The target is ThiS from Bacteroidota, a small sulfur carrier protein involved in thiamine biosynthesis. The site spans part of its beta sheet, neighbouring loops, a short helical stretch and the C-terminal tail, and presents hydrophobic, polar and charged side chains. The binder is a nanobody, numbered sequentially rather than by an antibody scheme. All structures and binding outcomes here are computed, and none has been measured.

Target sequence: MEILLNNKPDKIEGFKKLTVKELLNLKKYTYKMLIVRVNDKTVKSDDYEKTYIKEGDNVAVIHLMTGG

Starting nanobody: QVQLVESGGGSVQAGGSLRLSCAASGSTFKILARGWFRQAPGKEREGVAALLLDVDEAYYANSVKGRFTVSLDNAKNTVYLQMNSLKPEDTALYYCAAFVARISRGGSQDFDLYWGQGTQVTVSA

Structure prediction before any mutation:
């Protein structure tokens, strides 16, 4: 499937949909202090495992301060 | 388009408390997150705490968990950092920051990061 990830097209092989948690693991976004947004909605960390990403979704993963 | 002003820094003995304030002005309607960062001499700036405004979720560095609390006063556009049980290792220049969404056609996934000028916190043994 293909999504917009941090304003860039990103092709994710082998999925029709995946959870936010699965995306973070796949992309190795394992840092603390993340903002995750799906289609202009912020996703709480407790909801990562139950929030789904599908074809054409607009996803942002923002690390709050990696040192500038 | 966002201006941030920190206040509340100062000197305190170990075990003491301080409350930092960060007032925001300008185009504040698109602020998604407010954060506190610190930089000690000779070290890189590090994240201390952050508040995700639209879901009211807070994050803390492991070194400050249980001692620091971030909160927001919407009426004043001011975020606070309550710092308790202060240690000499907390001595640093503290900055607040804002993650601001840009308005764009088709989405709001572009972001800018704005910084205040910092407020000094000194904790003596």
């Amino acid at each position: 499937m293909e999504i917009l990830l941090n304003n860039k097209p990103d092709k994710i092989e082998g999925f029709k949909k995946l959870t936010v948690k699965e995306l973070l693991n796949l992309k190795k976004y394992t840092y603390k202090m993340l903002i995750v947004r799906v289609n202009d909605k912020t996703v709480k960390s407790d909801d990562y495992e139950k929030t789904y990403i599908k074809e054409g979704d607009n996803v942002a993963v923002i690390h709050l301060m990696t040192g500038g | 388009q966002v201006q941030l002003v920190e206040s509340g820094g100062g000197s305190v003995q170990a075990g003491g408390s301080l409350r930092l304030s960060c007032a925001a002005s300008g185009s504040t309607f698109k602020i998604l997150a407010r954060g506190w960062f610190r930089q000690a001499p000779g070290k890189e700036r590090e994240g201390v705490a952050a508040l995700l405004l639209d879901v009211d979720e807070a994050y803390y560095a492991n070194s400050v968990k249980g001692r620091f609390t971030v909160s927001l006063d919407n009426a004043k556009n001011t975020v606070y950092l309550q710092m308790n049980s202060l240690k000499p290792e907390d001595t640093a220049l503290y900055y607040c920051a804002a993650f601001v969404a840009r308005i764009s056609r088709g989405g709001s996934q572009d972001f800018d990061l704005y910084w205040g000028q910092g407020t000094q916190v000194t904790v003596s043994a």

Every replacement is in the nanobody. Each mutant is built from the parent, the best design so far, and compared with it.

## Mutant 1

Is the mutant with glutamine 109 to isoleucine and aspartate 110 to phenylalanine expected to bind less well than the parent?

Prediction: No, about as well. In CDR3, Ile109 keeps the backbone hydrogen bond to target Asn7 but loses glutamine's contacts with target Asn58 and Ala60. Phe110 only grazes Asn7, where aspartate makes a hydrogen bond. The lost contacts seem dispensable, and the parent stays.

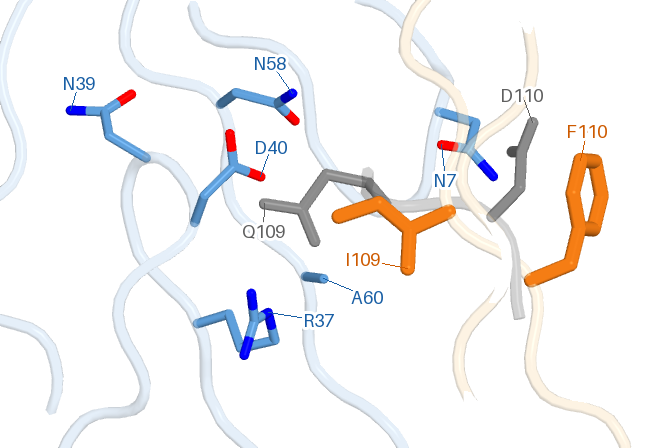
Glutamine 109 to isoleucine and aspartate 110 to phenylalanine near target Asn7, Asn58 and Ala60, with old side chains gray, new ones orange and target residues blue. In every panel, a dashed line is a polar contact in that particular model; the description keeps to bonds found in a majority of the models.

## Mutant 2

With serine 108 to glutamate and glutamine 109 to arginine, does the modelled nanobody bind more tightly?

Prediction: No, about as tightly, so neither is kept. Ser108 hardly meets the target, whereas Glu108 forms a salt bridge with target Arg37 and a backbone hydrogen bond to Asp40. Arg109 trades contacts with target Asn58 and Ala60 for Leu4. Binder Lys30 also approaches the like-charged Arg37, so gains and losses may cancel.

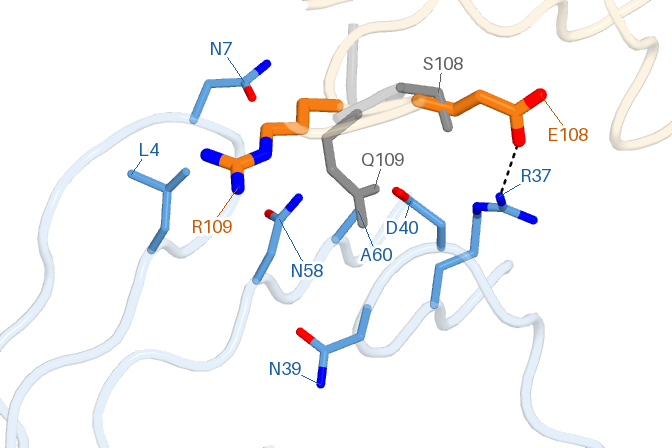
Serine 108 to glutamate and glutamine 109 to arginine, with target Leu4, Asn7, Arg37 and Asp40.

## Mutant 3

Assume leucine 32 to valine, tyrosine 59 to aspartate and aspartate 110 to phenylalanine are introduced. Is binding predicted to drop?

Prediction: No, it stays level, and the parent is retained. In CDR1, the shorter Val32 loses leucine's packing against target Arg37, while binder Leu52 leaves target Ile35. Phe110 again gives up the Asn7 hydrogen bond. In CDR2, Asp59 still lies against target Met33, shifts its hydrogen bond from the Leu34 backbone to that of Met33, and gains a salt bridge with target Lys32, perhaps offsetting the losses.

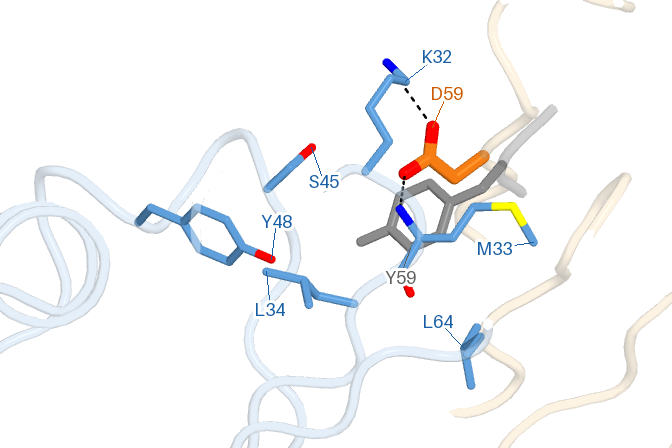
Tyrosine 59 to aspartate, with target Lys32, Met33 and Leu34.

## Mutant 4

Is alanine 101 to valine with glutamine 109 to arginine harmful or helpful?

Prediction: Helpful, apparently, and this becomes the parent. Arg109 gives up glutamine's contacts with target Asn58 and Ala60, keeps the Asn7 bond and forms a salt bridge with target Asp40. Residue 101 has no lasting target contact before or after. Arg109 makes no such bridge in mutant 2, so Val101 may help position the loop, but neither replacement can take sole credit.

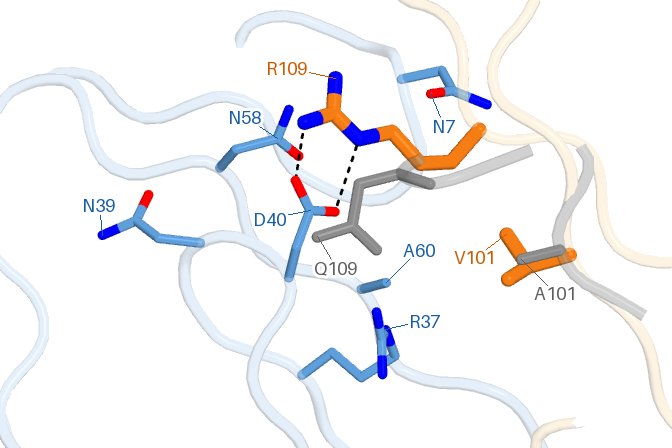
Alanine 101 to valine and glutamine 109 to arginine, with target Asn7, Asp40 and Asn58.

## Mutant 5

Do leucine 32 to glycine and aspartate 110 to leucine weaken predicted binding?

Prediction: Yes, greatly, and both are dropped. No reliable bound arrangement emerges. The parent's Leu32 rests on target Ile35 and Arg37, while its Asp110 only brushes Asn7. Losing the whole side chain at 32 is the likelier cause, though this pair cannot establish that.

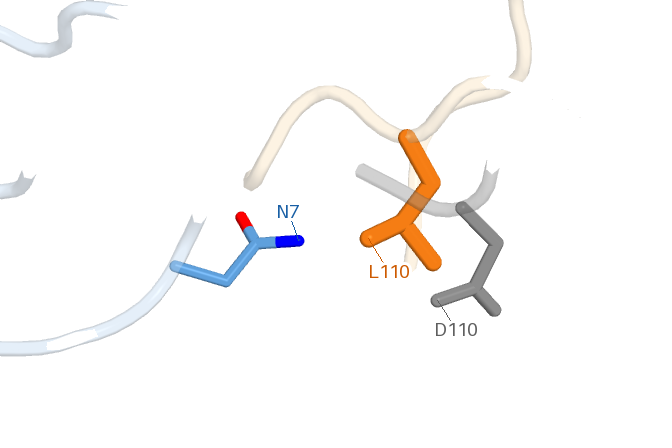
Aspartate 110 to leucine, beside target Asn7.

## Mutant 6

Does aspartate 54 to glutamate give tighter modelled binding than the parent's?

Prediction: Yes, tighter, and it is carried forward. Both CDR2 acids form a salt bridge with target Arg37, and both hydrogen-bond to and pack against target Thr42. The unchanged contacts do not explain the gain, though glutamate's extra methylene may let it reach these partners more comfortably.

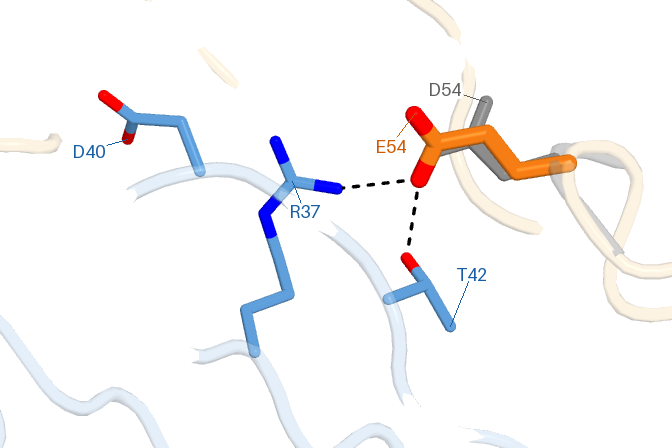
Aspartate 54 to glutamate, with target Arg37, Asp40 and Thr42.

## Mutant 7

Suppose tyrosine 59 to asparagine is introduced. Is binding expected to fall?

Prediction: No, it holds steady, and Tyr59 stays. Asn59 still touches target Met33 but loses tyrosine's packing on Leu64 and hydrogen bond to the Leu34 backbone. As in mutant 3, the aromatic ring appears unnecessary.

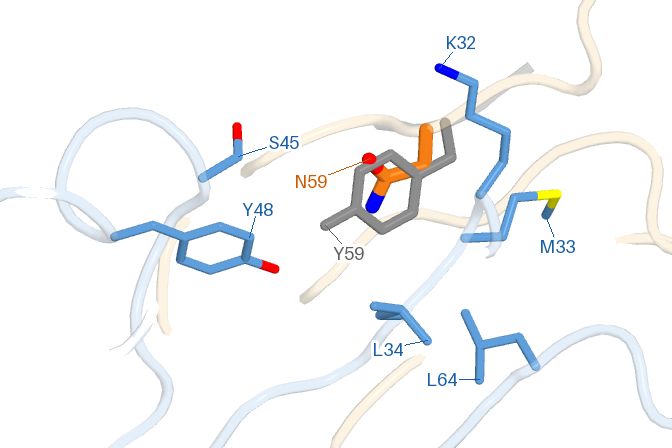
Tyrosine 59 to asparagine, with target Met33, Leu34 and Leu64.

## Mutant 8

Does phenylalanine 111 to valine harm or help?

Prediction: Neither, apparently, so the parent is unchanged. Phe111 in CDR3 covers target Ala60 and Ile62, while valine reaches only Ile62. A small hydrophobic side chain seems sufficient here.

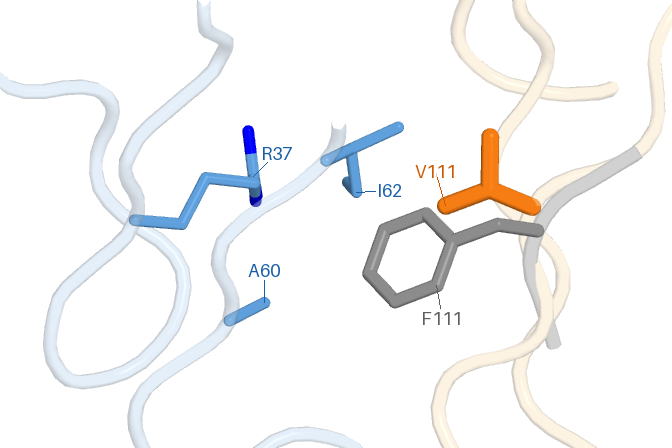
Phenylalanine 111 to valine, with target Arg37, Ala60 and Ile62.

## Mutant 9

Is the leucine 32 to arginine mutant predicted to bind less well than the parent?

Prediction: Yes, far less well, and it is discarded. The complex cannot be modelled with confidence. Leucine lies against target Ile35 and Arg37, so arginine would probably put a long, positive side chain beside both a hydrophobic surface and another positive charge.

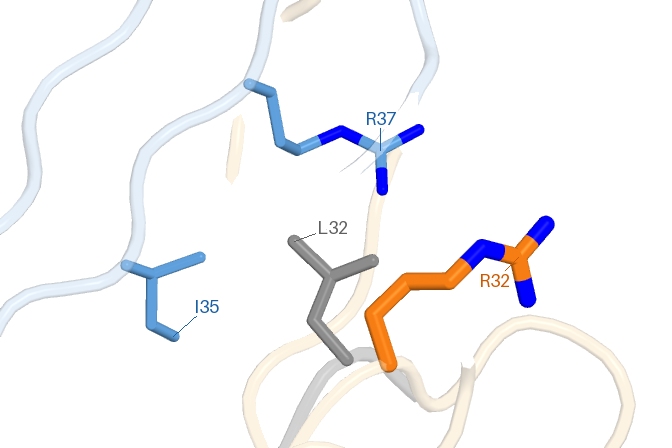
Leucine 32 to arginine, with target Ile35 and Arg37.

## Mutant 10

Do glutamate 54 to arginine and phenylalanine 99 to tyrosine tighten computed binding?

Prediction: No, they loosen it greatly, and neither is kept. Again there is no dependable bound structure. Arg54 replaces the salt-bridge partner of target Arg37 with a like charge, a plausible cause. Tyr99 also adds a hydroxyl to a CDR3 ring that sits on the hydrophobic target residues Ile35 and Leu64, and the two effects cannot be separated.

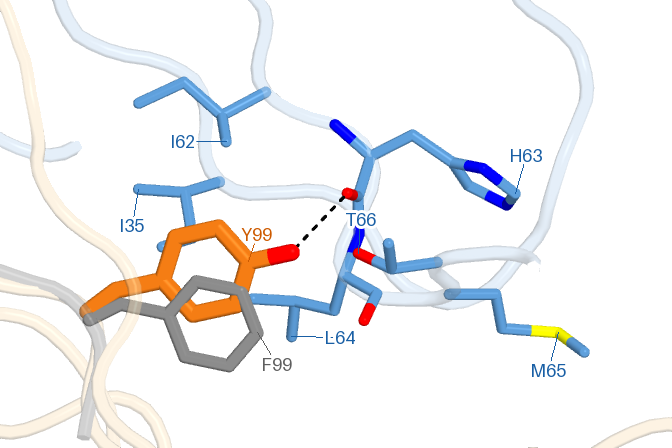
Phenylalanine 99 to tyrosine, with target Ile35, Ile62 and Leu64.

## Mutant 11

Assume phenylalanine 99 to tryptophan, arginine 105 to proline and leucine 113 to arginine are made together. Is binding predicted to drop?

Prediction: No, it rises, and all three pass into the new parent. Trp99 offers a larger ring to the same target residues, Ile35 and Leu64. Arg113 gains a hydrogen bond to the backbone of Thr66 in the target's tail, where leucine has no steady contact. Residue 105 has none in either form, though proline may stiffen CDR3. Any of the three could contribute.

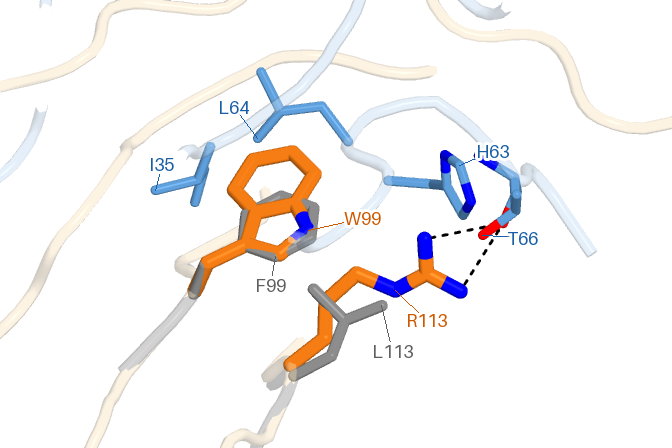
Phenylalanine 99 to tryptophan and leucine 113 to arginine, with target Ile35, Leu64 and Thr66.

## Mutant 12

Is valine 100 to threonine harmful or helpful?

Prediction: Neither, it seems, and Val100 remains. These similarly shaped side chains make no persistent contact with the target, which may be why the added hydroxyl matters little.

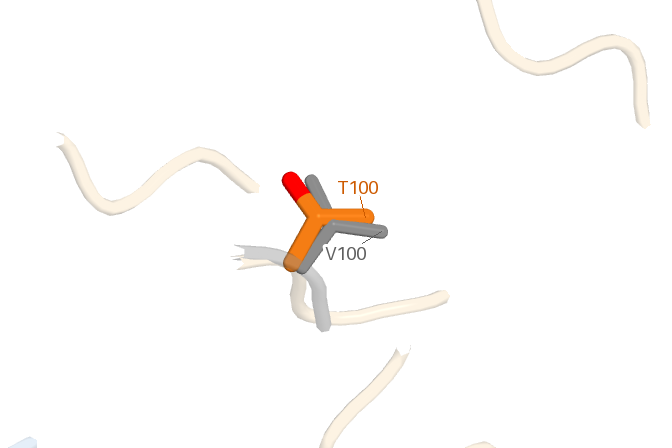
Valine 100 to threonine, with no target residue close enough to draw.

## Mutant 13

Is leucine 32 to phenylalanine expected to weaken binding?

Prediction: Yes, so Leu32 stays. Phe32 keeps leucine's contacts with target Ile35 and Arg37 and adds Ile62. However, binder Leu52 leaves target Leu64, and binder Ser108 leaves Asn7. The ring may be too bulky for the surrounding loops to settle, so an extra contact need not mean a better fit.

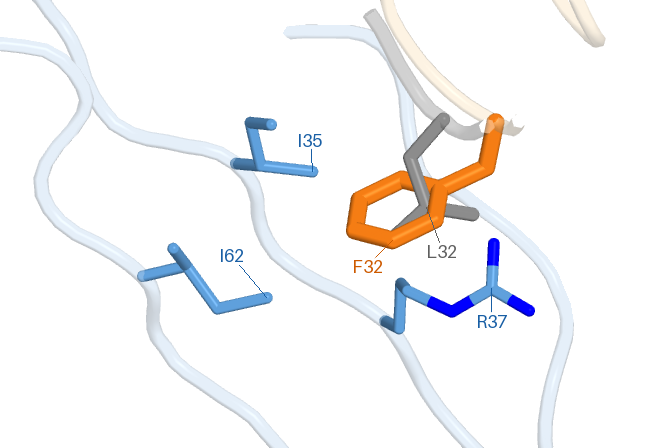
Leucine 32 to phenylalanine, with target Ile35, Arg37 and Ile62.

## Mutant 14

With alanine 33 to valine, serine 108 to valine and arginine 109 to tyrosine, is modelled binding tighter?

Prediction: No, much looser, and the parent stands. Val33 in CDR1 packs against target Leu64, which alanine only skims, and Val108 touches Asn7 as serine does. Tyr109 reduces the salt bridge with target Asp40 to a hydrogen bond and packing. Binder Leu52 and Trp99 both lose target Ile35. The missing charge pair and the disturbed hydrophobic packing could each be responsible.

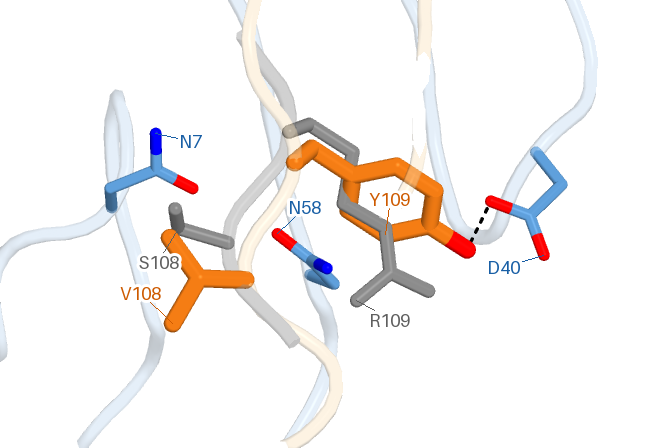
Serine 108 to valine and arginine 109 to tyrosine, with target Asn7, Asp40 and Asn58.

## Mutant 15

Suppose leucine 32 to valine and arginine 109 to tryptophan are introduced. Is binding predicted to decline?

Prediction: Yes, sharply, and both are set aside. Val32 makes only glancing contact with target Ile35 and Arg37, and binder Leu52 loses Ile35. Trp109 lies against target Arg37, Asp40 and Asn58 but cannot form the salt bridge. Val32 is tolerated in mutant 3, which points toward position 109, although the parent and accompanying replacements differ.

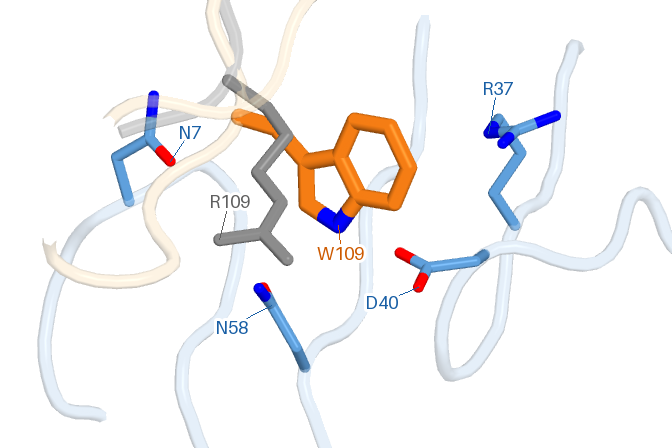
Arginine 109 to tryptophan, with target Asn7, Arg37, Asp40 and Asn58.

## Mutant 16

Is the combination of leucine 52 to isoleucine, arginine 109 to lysine and phenylalanine 111 to tryptophan harmful or helpful?

Prediction: Harmful, apparently, so none is kept. Ile52 in CDR2 preserves leucine's contacts with target Ile35 and Leu64. Lys109, though still positive, merely packs against target Asp40, losing the salt bridge and the Asn7 and Asn58 contacts. Trp111 keeps target Ile62 but loses Ala60, and binder Leu32 and Trp99 both leave Ile35. No single replacement can be blamed.

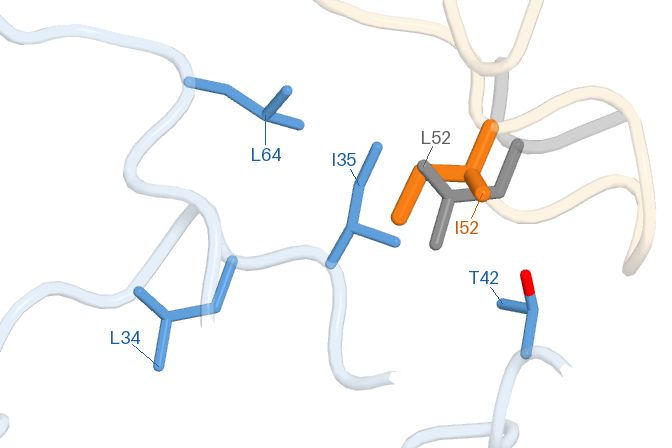
Leucine 52 to isoleucine, with target Leu34, Ile35, Thr42 and Leu64.

## What the target wants

The best design overall is mutant 11, carrying Glu54, Trp99, Val101, Pro105, Arg109 and Arg113. It is predicted to bind far better than the starting nanobody, with moderate confidence in the modelled interface.

Final nanobody: QVQLVESGGGSVQAGGSLRLSCAASGSTFKILARGWFRQAPGKEREGVAALLLEVDEAYYANSVKGRFTVSLDNAKNTVYLQMNSLKPEDTALYYCAAWVVRISPGGSRDFDRYWGQGTQVTVSA

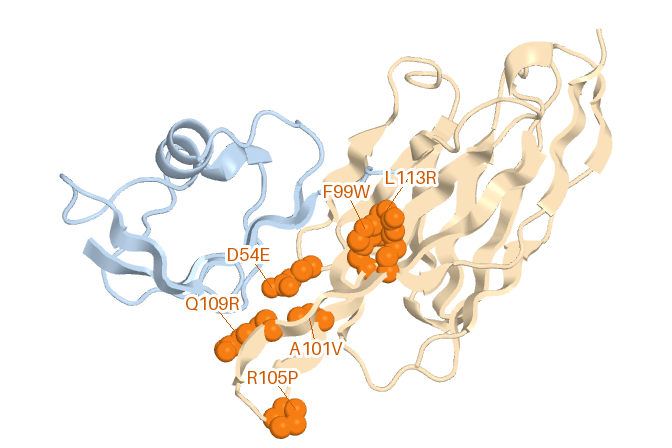
The final complex, with the target pale blue, the binder pale orange and side chains that differ from the start as orange spheres.

The predictions favor a hydrophobic centre, with binder Leu32, Leu52 and Trp99 on target Ile35, and the latter two also on Leu64. Position 32 suits a medium aliphatic side chain, with leucine the best supported. Phenylalanine or valine at binder position 111 can cover target Ile62.

Around this centre, they favor complementary polar groups on the binder: glutamate at 54 for target Arg37 and Thr42, and arginine at 109 for Asp40. Arg113 reaches the target's Thr66 backbone, though its benefit, like those of Trp99, Val101 and Pro105, appears only in combination. Binder Val55 and Glu57 also contact the target's Thr42 to Ser45 stretch but are never varied. Positions 59 and 100 tolerate the replacements tried.

The predictions disfavor arginine or phenylalanine at 32. On evidence from combined replacements, they also warn against glycine at 32, a positive charge at 54, giving up Arg109 once it pairs with Asp40, and changes that pull several binder side chains off target Ile35.